A binder for this site on a bacterial DUF192 domain-containing protein has to satisfy two kinds of chemistry at once. Exposed hydrocarbon and aromatic side chains favor being covered, but they lie among charged groups that are costly to take out of water without a partner. The structures here are computer models, and every effect on binding is predicted from them, not measured.

Target sequence: MRAAKYILLIIAVAAVWWFSSPAPPPISNSTPTLTLGGQEFLVEIADSPAEQIQGLSGRQSLCETCGMLFVFPEARVRSFWMKDMNFPLDIIFIRGGKITEVFADVPIPSGGNIRTVESTEPADQVLELNAGGAKKFGIEPGDPVELPGSESLLGR

Starting design, a 68-residue minibinder: QVTKADLKEKFKTSTADEFIEWLRENLPNKPIDEELVKAIKWVFSSDDGKSGPDPDLDILFDFLLENQ

In silico complex, binder last:
């Protein structure tokens, strides 16, 4: 009898969670992907100033084939830094769907020293991967980047 | 009419709350939502005394000056 009422309570709480969950976004668009050197990466899109300022700062980890794609409205020379990062990055500058520069193994802050990288050419997008990703997957300047489909919600 | 130099000067001479209030008064058509407020406060919480370029400040100021 006591076990039965606890089971019934657990089922009721789970049912409330299930039916109270917000509707998922359109299934085909939940996580955009980007293809680079034949490898598909799951990317978070940073296309607002708040997202771009935050970046990956404060994150504890990033999966080996995950990344963050920064999308800017225009191509400019860009600076990126490692402020409040907990793991090293490869920072990849992109213009017009083509890699222009790769800064590999950019270290986390040490002794108050925050590493900053600056592109020498204008970039309209920047991709951040775990350090070592560019080497592992053979990602080099000049390589094409297969971007997500529409910049809206489509990840095709 | 607000310039990048105006933003830099106000940033250096203000708290985060003073800067945000100044933005609302001087850029009334620029939406400053809760997430941008958090981002501005984050930028202010960075170590002061920086004299070099700040990539987060460049992102913020470019957004604020866009379509003014």
């Amino acid at each position: 009898m006591r076990a039965a009422k606890y089971i019934l309570l657990i089922i009721a709480v789970a049912a409330v969670w299930w039916f109270s969950s917000p509707a998922p976004p359109p299934i085909s668009n939940s996580t955009p992907t980007l293809t680079l050197g034949g490898q598909e990466f799951l990317v978070e899109i940073a296309d607002s100033p708040a997202e771009q300022i935050q970046g990956l700062s404060g994150r504890q980890s990033l999966c080996e084939t995950c990344g963050m794609l920064f999308v800017f409205p225009e191509a400019r020379v860009r600076s990126f830094w490692m402020k409040d990062m907990n793991f090293p990055l490869d920072i990849i500058f992109i213009r017009g769907g083509k890699i222009t520069e790769v800064f590999a193994d950019v270290p986390i802050p040490s002794g108050g020293n925050i590493r900053t990288v600056e592109s020498t050419e204008p970039a309209d997008q920047v991709l951040e991967l775990n350090a070592g990703g560019a080497k592992k997957f053979g990602i080099e300047p000049g390589d094409p980047v297969e971007l997500p489909g529409s910049e809206s919600l489509l990840g095709r | 009419q607000v310039t990048k130099a105006d933003l830099k000067e106000k940033f250096k001479t203000s708290t985060a709350d003073e800067f945000i209030e100044w933005l609302r008064e001087n850029l009334p058509n620029k939406p400053i939502d809760e997430e941008l407020v958090k981002a501005i406060k984050w930028v202010f919480s960075s170590d002061d005394g920086k004299s070099g370029p700040d990539p987060d400040l460049d992102i913020l100021f470019d957004f604020l000056l866009e379509n003014q």

The site combines a target helix bearing P49 and I53, a strand bearing W81, and loops carrying R76, R78, K83 and D84. The binder meets it with helices 3 and 4 and the loop between them. Each candidate makes substitutions in the working design, the best binder so far, and is compared with it.

## Candidate 1

Problem: What do D54L, P55S and I59Y do in the binder's helix 4?

Solution: The modelled interaction gets far weaker. The original residues cover the target's S79, W81, P49, Q52 and I53. The candidate has no reliable placement, so its new contacts are unknown.

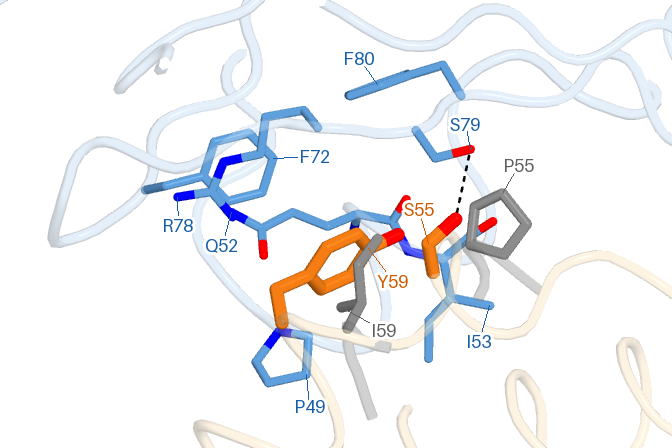
I59Y and P55S near target I53, S79 and F80, with old side chains gray, new ones orange and target residues blue. Each close-up shows one of several predicted models, with close polar atoms joined by dashes; the text counts only contacts that most of the models share.

## Candidate 2

Problem: How does W42Y in helix 3 combine with D54I and I59R?

Solution: Predicted binding falls sharply. Binder Y42 hydrogen-bonds to target D84, and binder I54 keeps the contact with target W81. But R59 leaves the target's P49, Q52 and I53 for F72, close to R78. Trading hydrophobic contact for neighboring positive charges is a plausible cost.

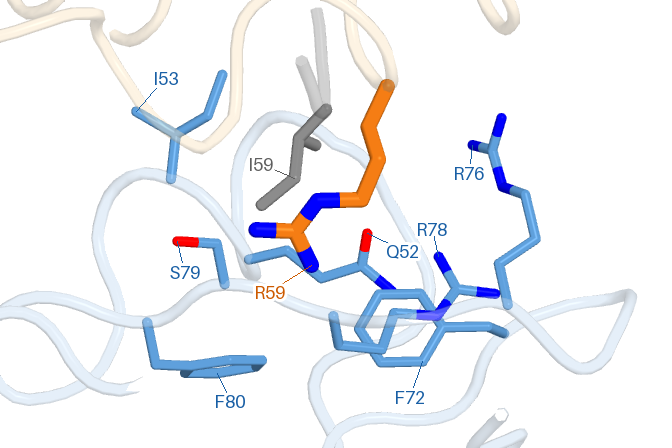
I59R beside target I53, F72 and R78.

## Candidate 3

Problem: What follows from lengthening two helix 4 side chains with D56Y and D62E?

Solution: The modelled interaction weakens. Binder Y56 keeps target I53 and W81 and adds a hydrogen bond to the W81 backbone, while E62 forms salt bridges with target R78 as well as R76. These apparent gains leave the result unexplained.

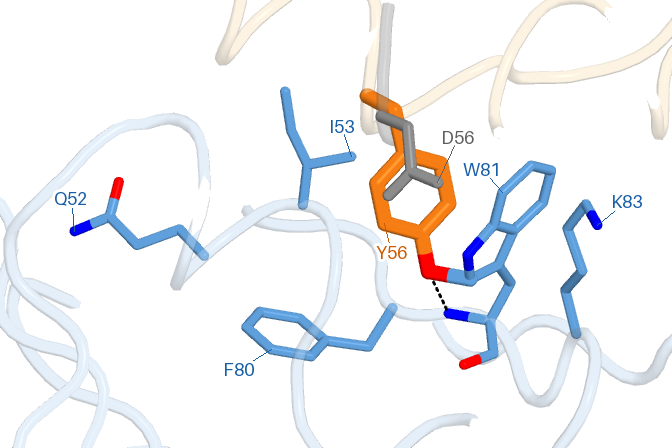
D56Y beside target I53, W81 and K83.

## Candidate 4

Problem: What about L36G and S46W in helix 3, with L60W in helix 4?

Solution: Computed binding is much weaker, and the pose is uncertain. Glycine removes the side chain that meets target P49, while tryptophan replaces a serine hydrogen-bonded to target K83. Binder L60 only grazes the target. Lost contact or crowding could be responsible.

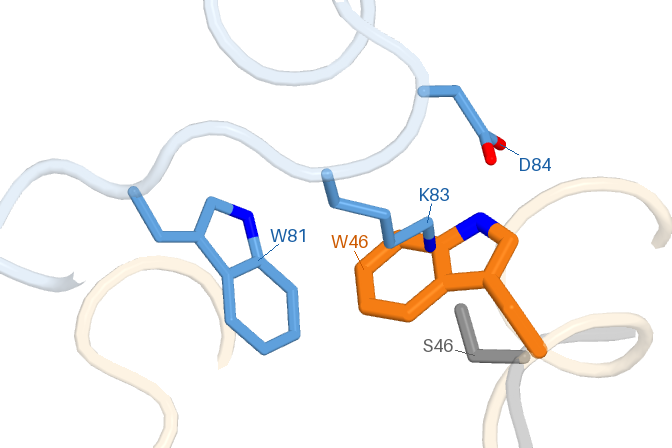
S46W, overlaid on the earlier pose, near target W81, K83 and D84.

## Candidate 5

Problem: How does helix 4 respond to D54E and I59A?

Solution: The modelled interaction gets far weaker, with no dependable pose. Glutamate keeps the charge next to target W81, but alanine probably cannot span the target's P49, Q52 and I53 as isoleucine does.

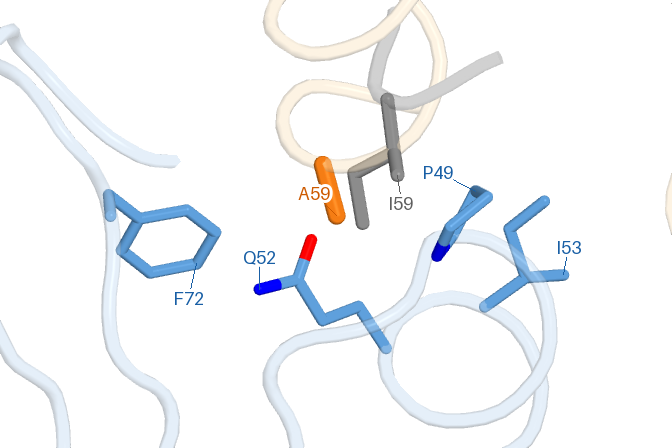
I59A near target P49, Q52, I53 and F72.

## Candidate 6

Problem: What happens with V43I in helix 3, K50F in the loop and L60K in helix 4?

Solution: Predicted binding drops steeply. Binder V43 and K50 originally rest against target I53 and W81, respectively, with L60 at the fringe. The candidate cannot be placed with confidence, and no single substitution can be blamed.

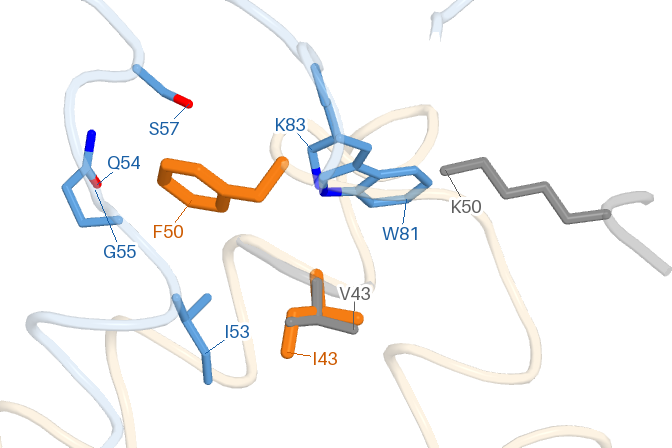
K50F and V43I, overlaid on the earlier pose, near target I53, W81 and K83.

## Candidate 7

Problem: What do the loop substitution K50S and helix 4's D56E and L60I produce?

Solution: A much weaker modelled interaction, without a trustworthy pose. Binder K50 and D56 both contact target W81, so shortening one and lengthening the other may disturb the fit around its ring.

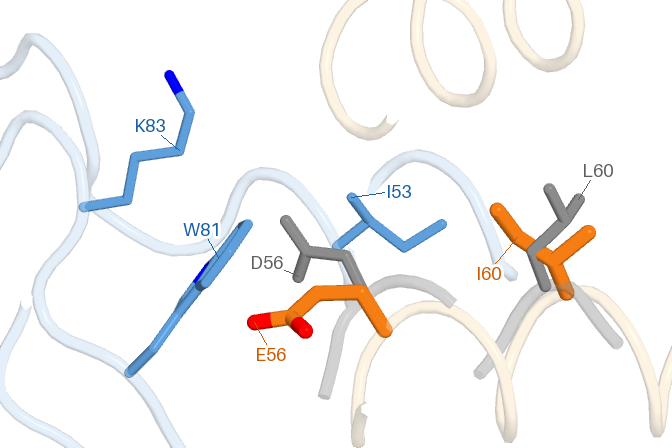
D56E and L60I near target I53, W81 and K83.

## Candidate 8

Problem: What comes of V43I paired with S51I in the loop?

Solution: The modelled interaction gets stronger, and this becomes the working design. Binder I43 meets target I53 as valine did, and its extra carbon may fill the space better. Position 51 has no consistent target contact before or after, though its contribution cannot be excluded.

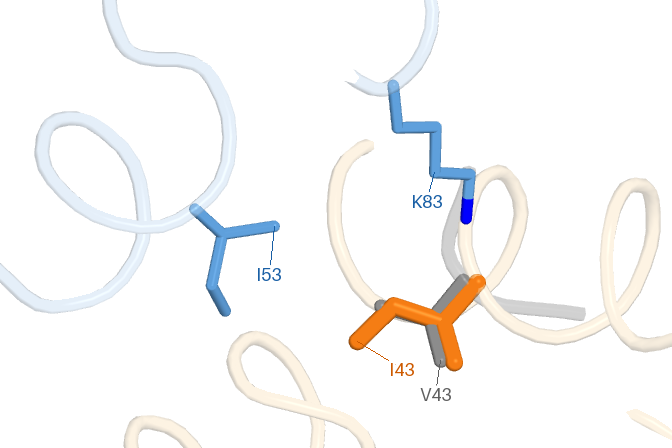
V43I beside target I53 and K83.

## Candidate 9

Problem: How does the reversal I43V fare alongside D56S and F63L in helix 4?

Solution: Predicted binding is far weaker, and the placement is unclear. All three side chains shrink. In the working design, I43 meets target I53 and F63 meets target P49. Binder D56 now hydrogen-bonds to target W81 and forms a salt bridge with K83.

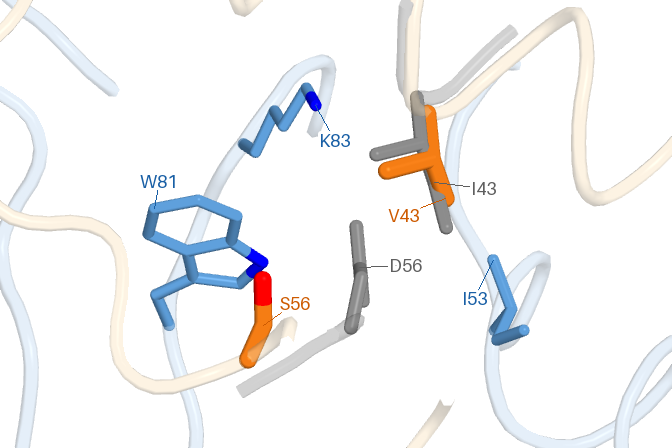
D56S and I43V, overlaid on the earlier pose, near target I53, W81 and K83.

## Candidate 10

Problem: What do D48P in the loop and D54P and F63Y in helix 4 change?

Solution: The modelled interaction gets weaker. Binder P54 and Y63 retain their contacts with target W81 and P49, and position 48 still has no regular partner. The hydrogen bond to target K83 passes from binder S46 to S45, and P55 loses target F80. The added prolines may reshape the backbone unfavorably.

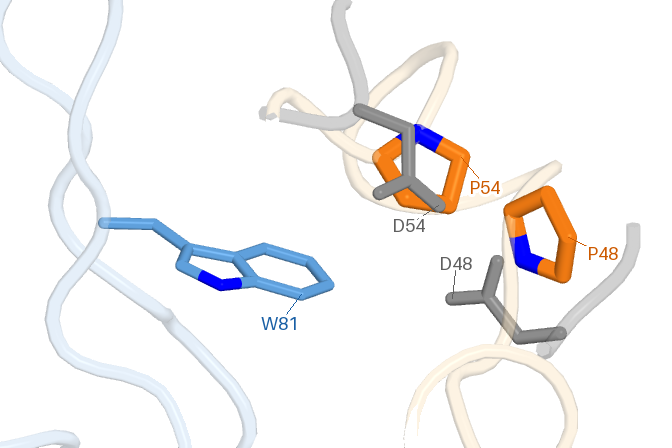
D54P and D48P with target W81.

## Candidate 11

Problem: What is the effect of D54H and P55L, neighbors in helix 4?

Solution: Computed binding weakens greatly, and no credible pose emerges. Binder D54 lies against target W81, and P55 against S79, F80 and W81. Proline's compact, rigid ring may suit that strand better than leucine does.

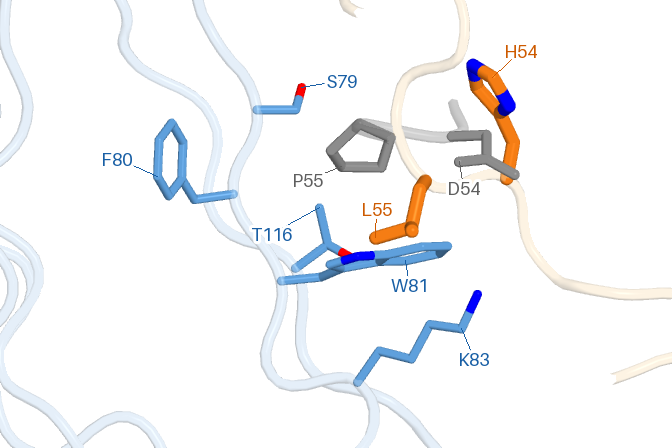
D54H and P55L, overlaid on the earlier pose, near target S79, F80 and W81.

## Candidate 12

Problem: What happens when W42K joins D62W and, near the binder's end, E66F?

Solution: The modelled interaction gets much weaker, with the pose unresolved. The candidate gives up W42, which covers target I53, K83 and D84 and hydrogen-bonds to the last, and D62, which pairs with target R76. Both are likelier costs than E66, which only brushes target P73.

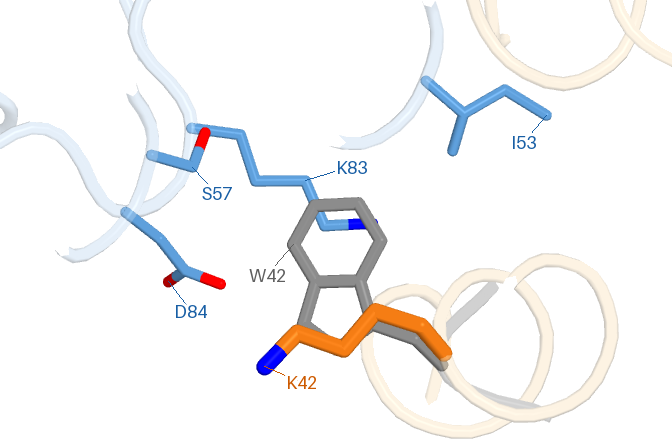
W42K, overlaid on the earlier pose, near target I53, K83 and D84.

## Candidate 13

Problem: How do D54P, I59V and D62H play out along helix 4?

Solution: Predicted binding suffers a large drop. Binder P54 still meets target W81, but V59 no longer reaches target Q52, and H62 loses the salt bridge to target R76. Binder L36 and S46 also lose target P49 and K83, suggesting a broadly looser fit.

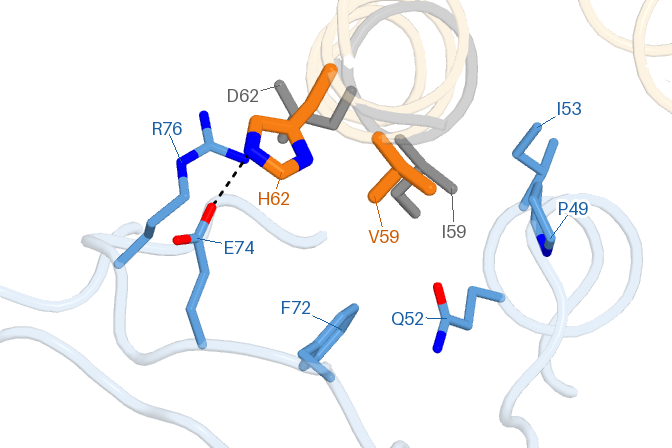
I59V and D62H near target Q52, I53 and R76.

## Candidate 14

Problem: What do three hydrophobic replacements, P55W, F63M and E66V, bring?

Solution: A far weaker modelled interaction, with no convincing placement. Tryptophan may not fit where proline meets the target's S79 to W81, and methionine removes the ring facing target P49. Position 66 is peripheral.

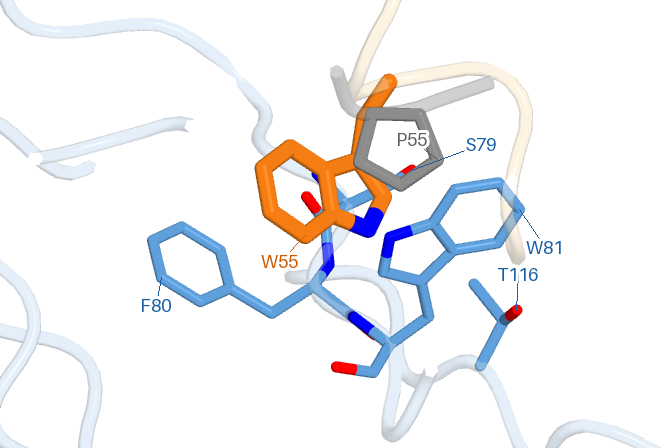
P55W, overlaid on the earlier pose, near target S79, F80, W81 and T116.

## Candidate 15

Problem: Where do D56E, I59Q and F63L take the design?

Solution: Computed binding gets much weaker, and the pose is in doubt. Glutamine is polar where isoleucine covers target I53, leucine removes the ring against target P49, and glutamate lengthens the partner of target K83. Any could contribute.

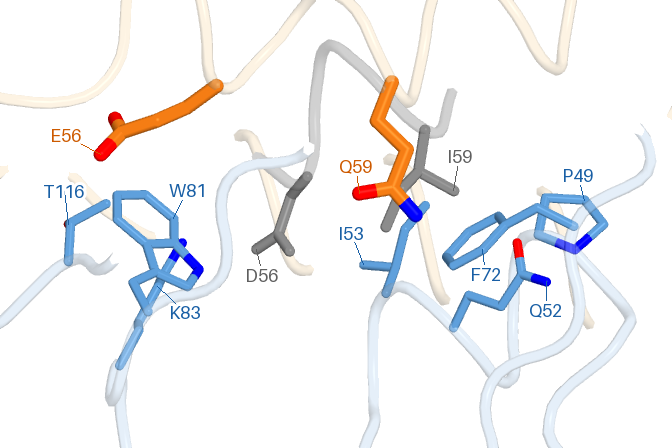
I59Q and D56E, overlaid on the earlier pose, near target I53, W81 and K83.

## Candidate 16

Problem: What results from G52D in the loop with D56P and F63Y in helix 4?

Solution: The modelled interaction strengthens, giving a new working design. The binder shifts, and its D52 and W42 gain contact with target W81 while D54 loses it. Binder P56 gives up aspartate's polar bonds and lies against target S79 and W81, where a rigid ring may fit well. Y63 stays on target P49. F63Y also appears in candidate 10, so it guarantees no gain.

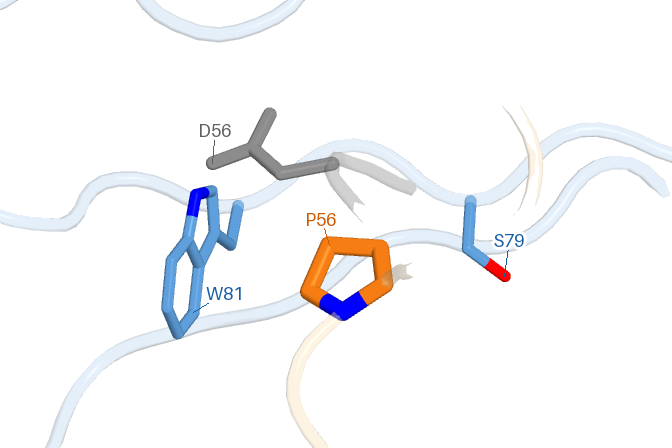
D56P near target S79 and W81, with the old binder overlaid on the new pose.

## Candidate 17

Problem: How do I43N, D62E and the reversal Y63F work together?

Solution: Predicted binding is far weaker. Binder N43 loses target I53, a likely cost of putting a polar amide at a hydrophobic contact. E62 pairs with target R76 and R78 but approaches the like-charged E74. F63 keeps target P49.

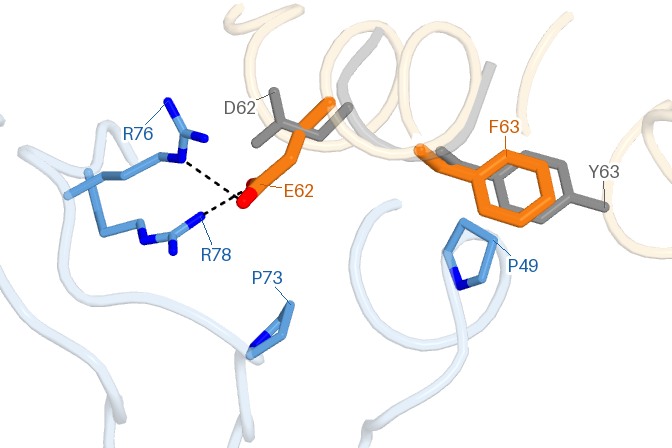
D62E and Y63F near target P49, R76 and R78.

## Candidate 18

Problem: What do K12R in helix 1 and A39K in helix 3 do?

Solution: The modelled interaction gets much weaker. Binder K39 keeps target A50 and I53 and adds a hydrogen bond to target Q54, while position 12 has no steady contact either way. The pose moves, and binder D52 and P55 lose target W81, which may outweigh the new contacts.

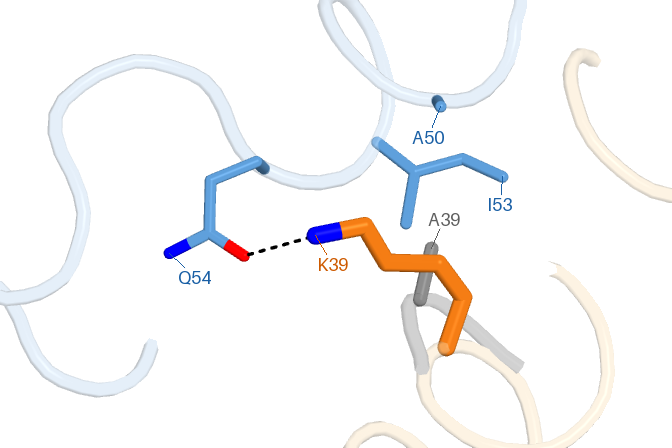
A39K beside target A50, I53 and Q54.

## Candidate 19

Problem: How does A39K fare with L23A in helix 2 and P53I in helix 4?

Solution: The modelled interaction gets stronger, and the substitutions are kept. Binder K39 again hydrogen-bonds to target Q54, and position 23 has no stable target contact. In a shifted pose, binder D52 loses target W81, but the binder's new I53 gains it, and binder I51 reaches target W81 and I114. This hydrophobic cover may explain the contrast with candidate 18, though no substitution is isolated.

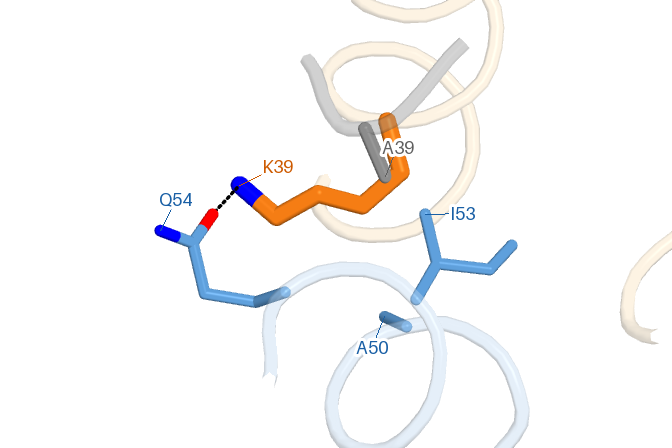
A39K with target A50, I53 and Q54.

## What the target wants

Candidate 19 is the best design overall, with a confidently modelled interface and far stronger predicted binding than the start. It carries L23A, A39K, V43I, S51I, G52D, P53I, D56P and F63Y.

Final sequence: QVTKADLKEKFKTSTADEFIEWARENLPNKPIDEELVKKIKWIFSSDDGKIDIDPPLDILFDYLLENQ

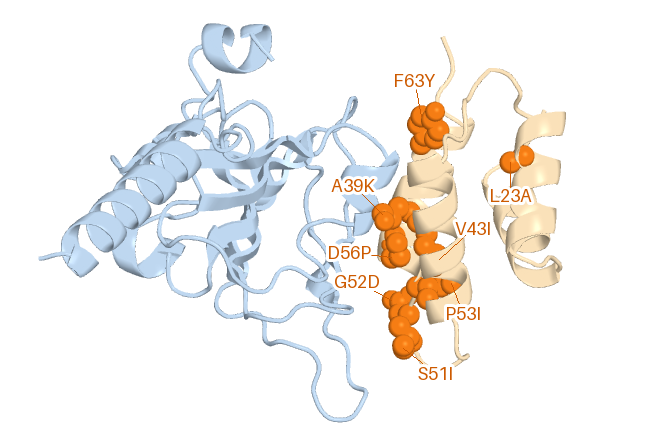
The final complex, with the target pale blue, the binder pale orange and side chains that differ from the start as orange spheres.

Since substitutions always come in groups, the lessons are inferences. The predictions favor hydrophobic cover over two areas. On the target helix, binder L36 and an aromatic ring at 63 meet P49, while binder I43 and I59 meet I53. Around target W81, they favor binder isoleucines at 51 and 53, prolines at 55 and 56, and W42, which spans both areas.

Polar partners complete the modelled fit: binder W42 with target D84, binder D62 with target R76 and, in the right setting, binder K39 with target Q54.

The predictions discourage a smaller or polar residue at binder position 43, and every candidate that replaces W42, D54, P55, I59 or D62 fares worse. An extra hydrogen bond or salt bridge is no assurance of stronger predicted binding, especially when hydrophobic contact is lost along the way.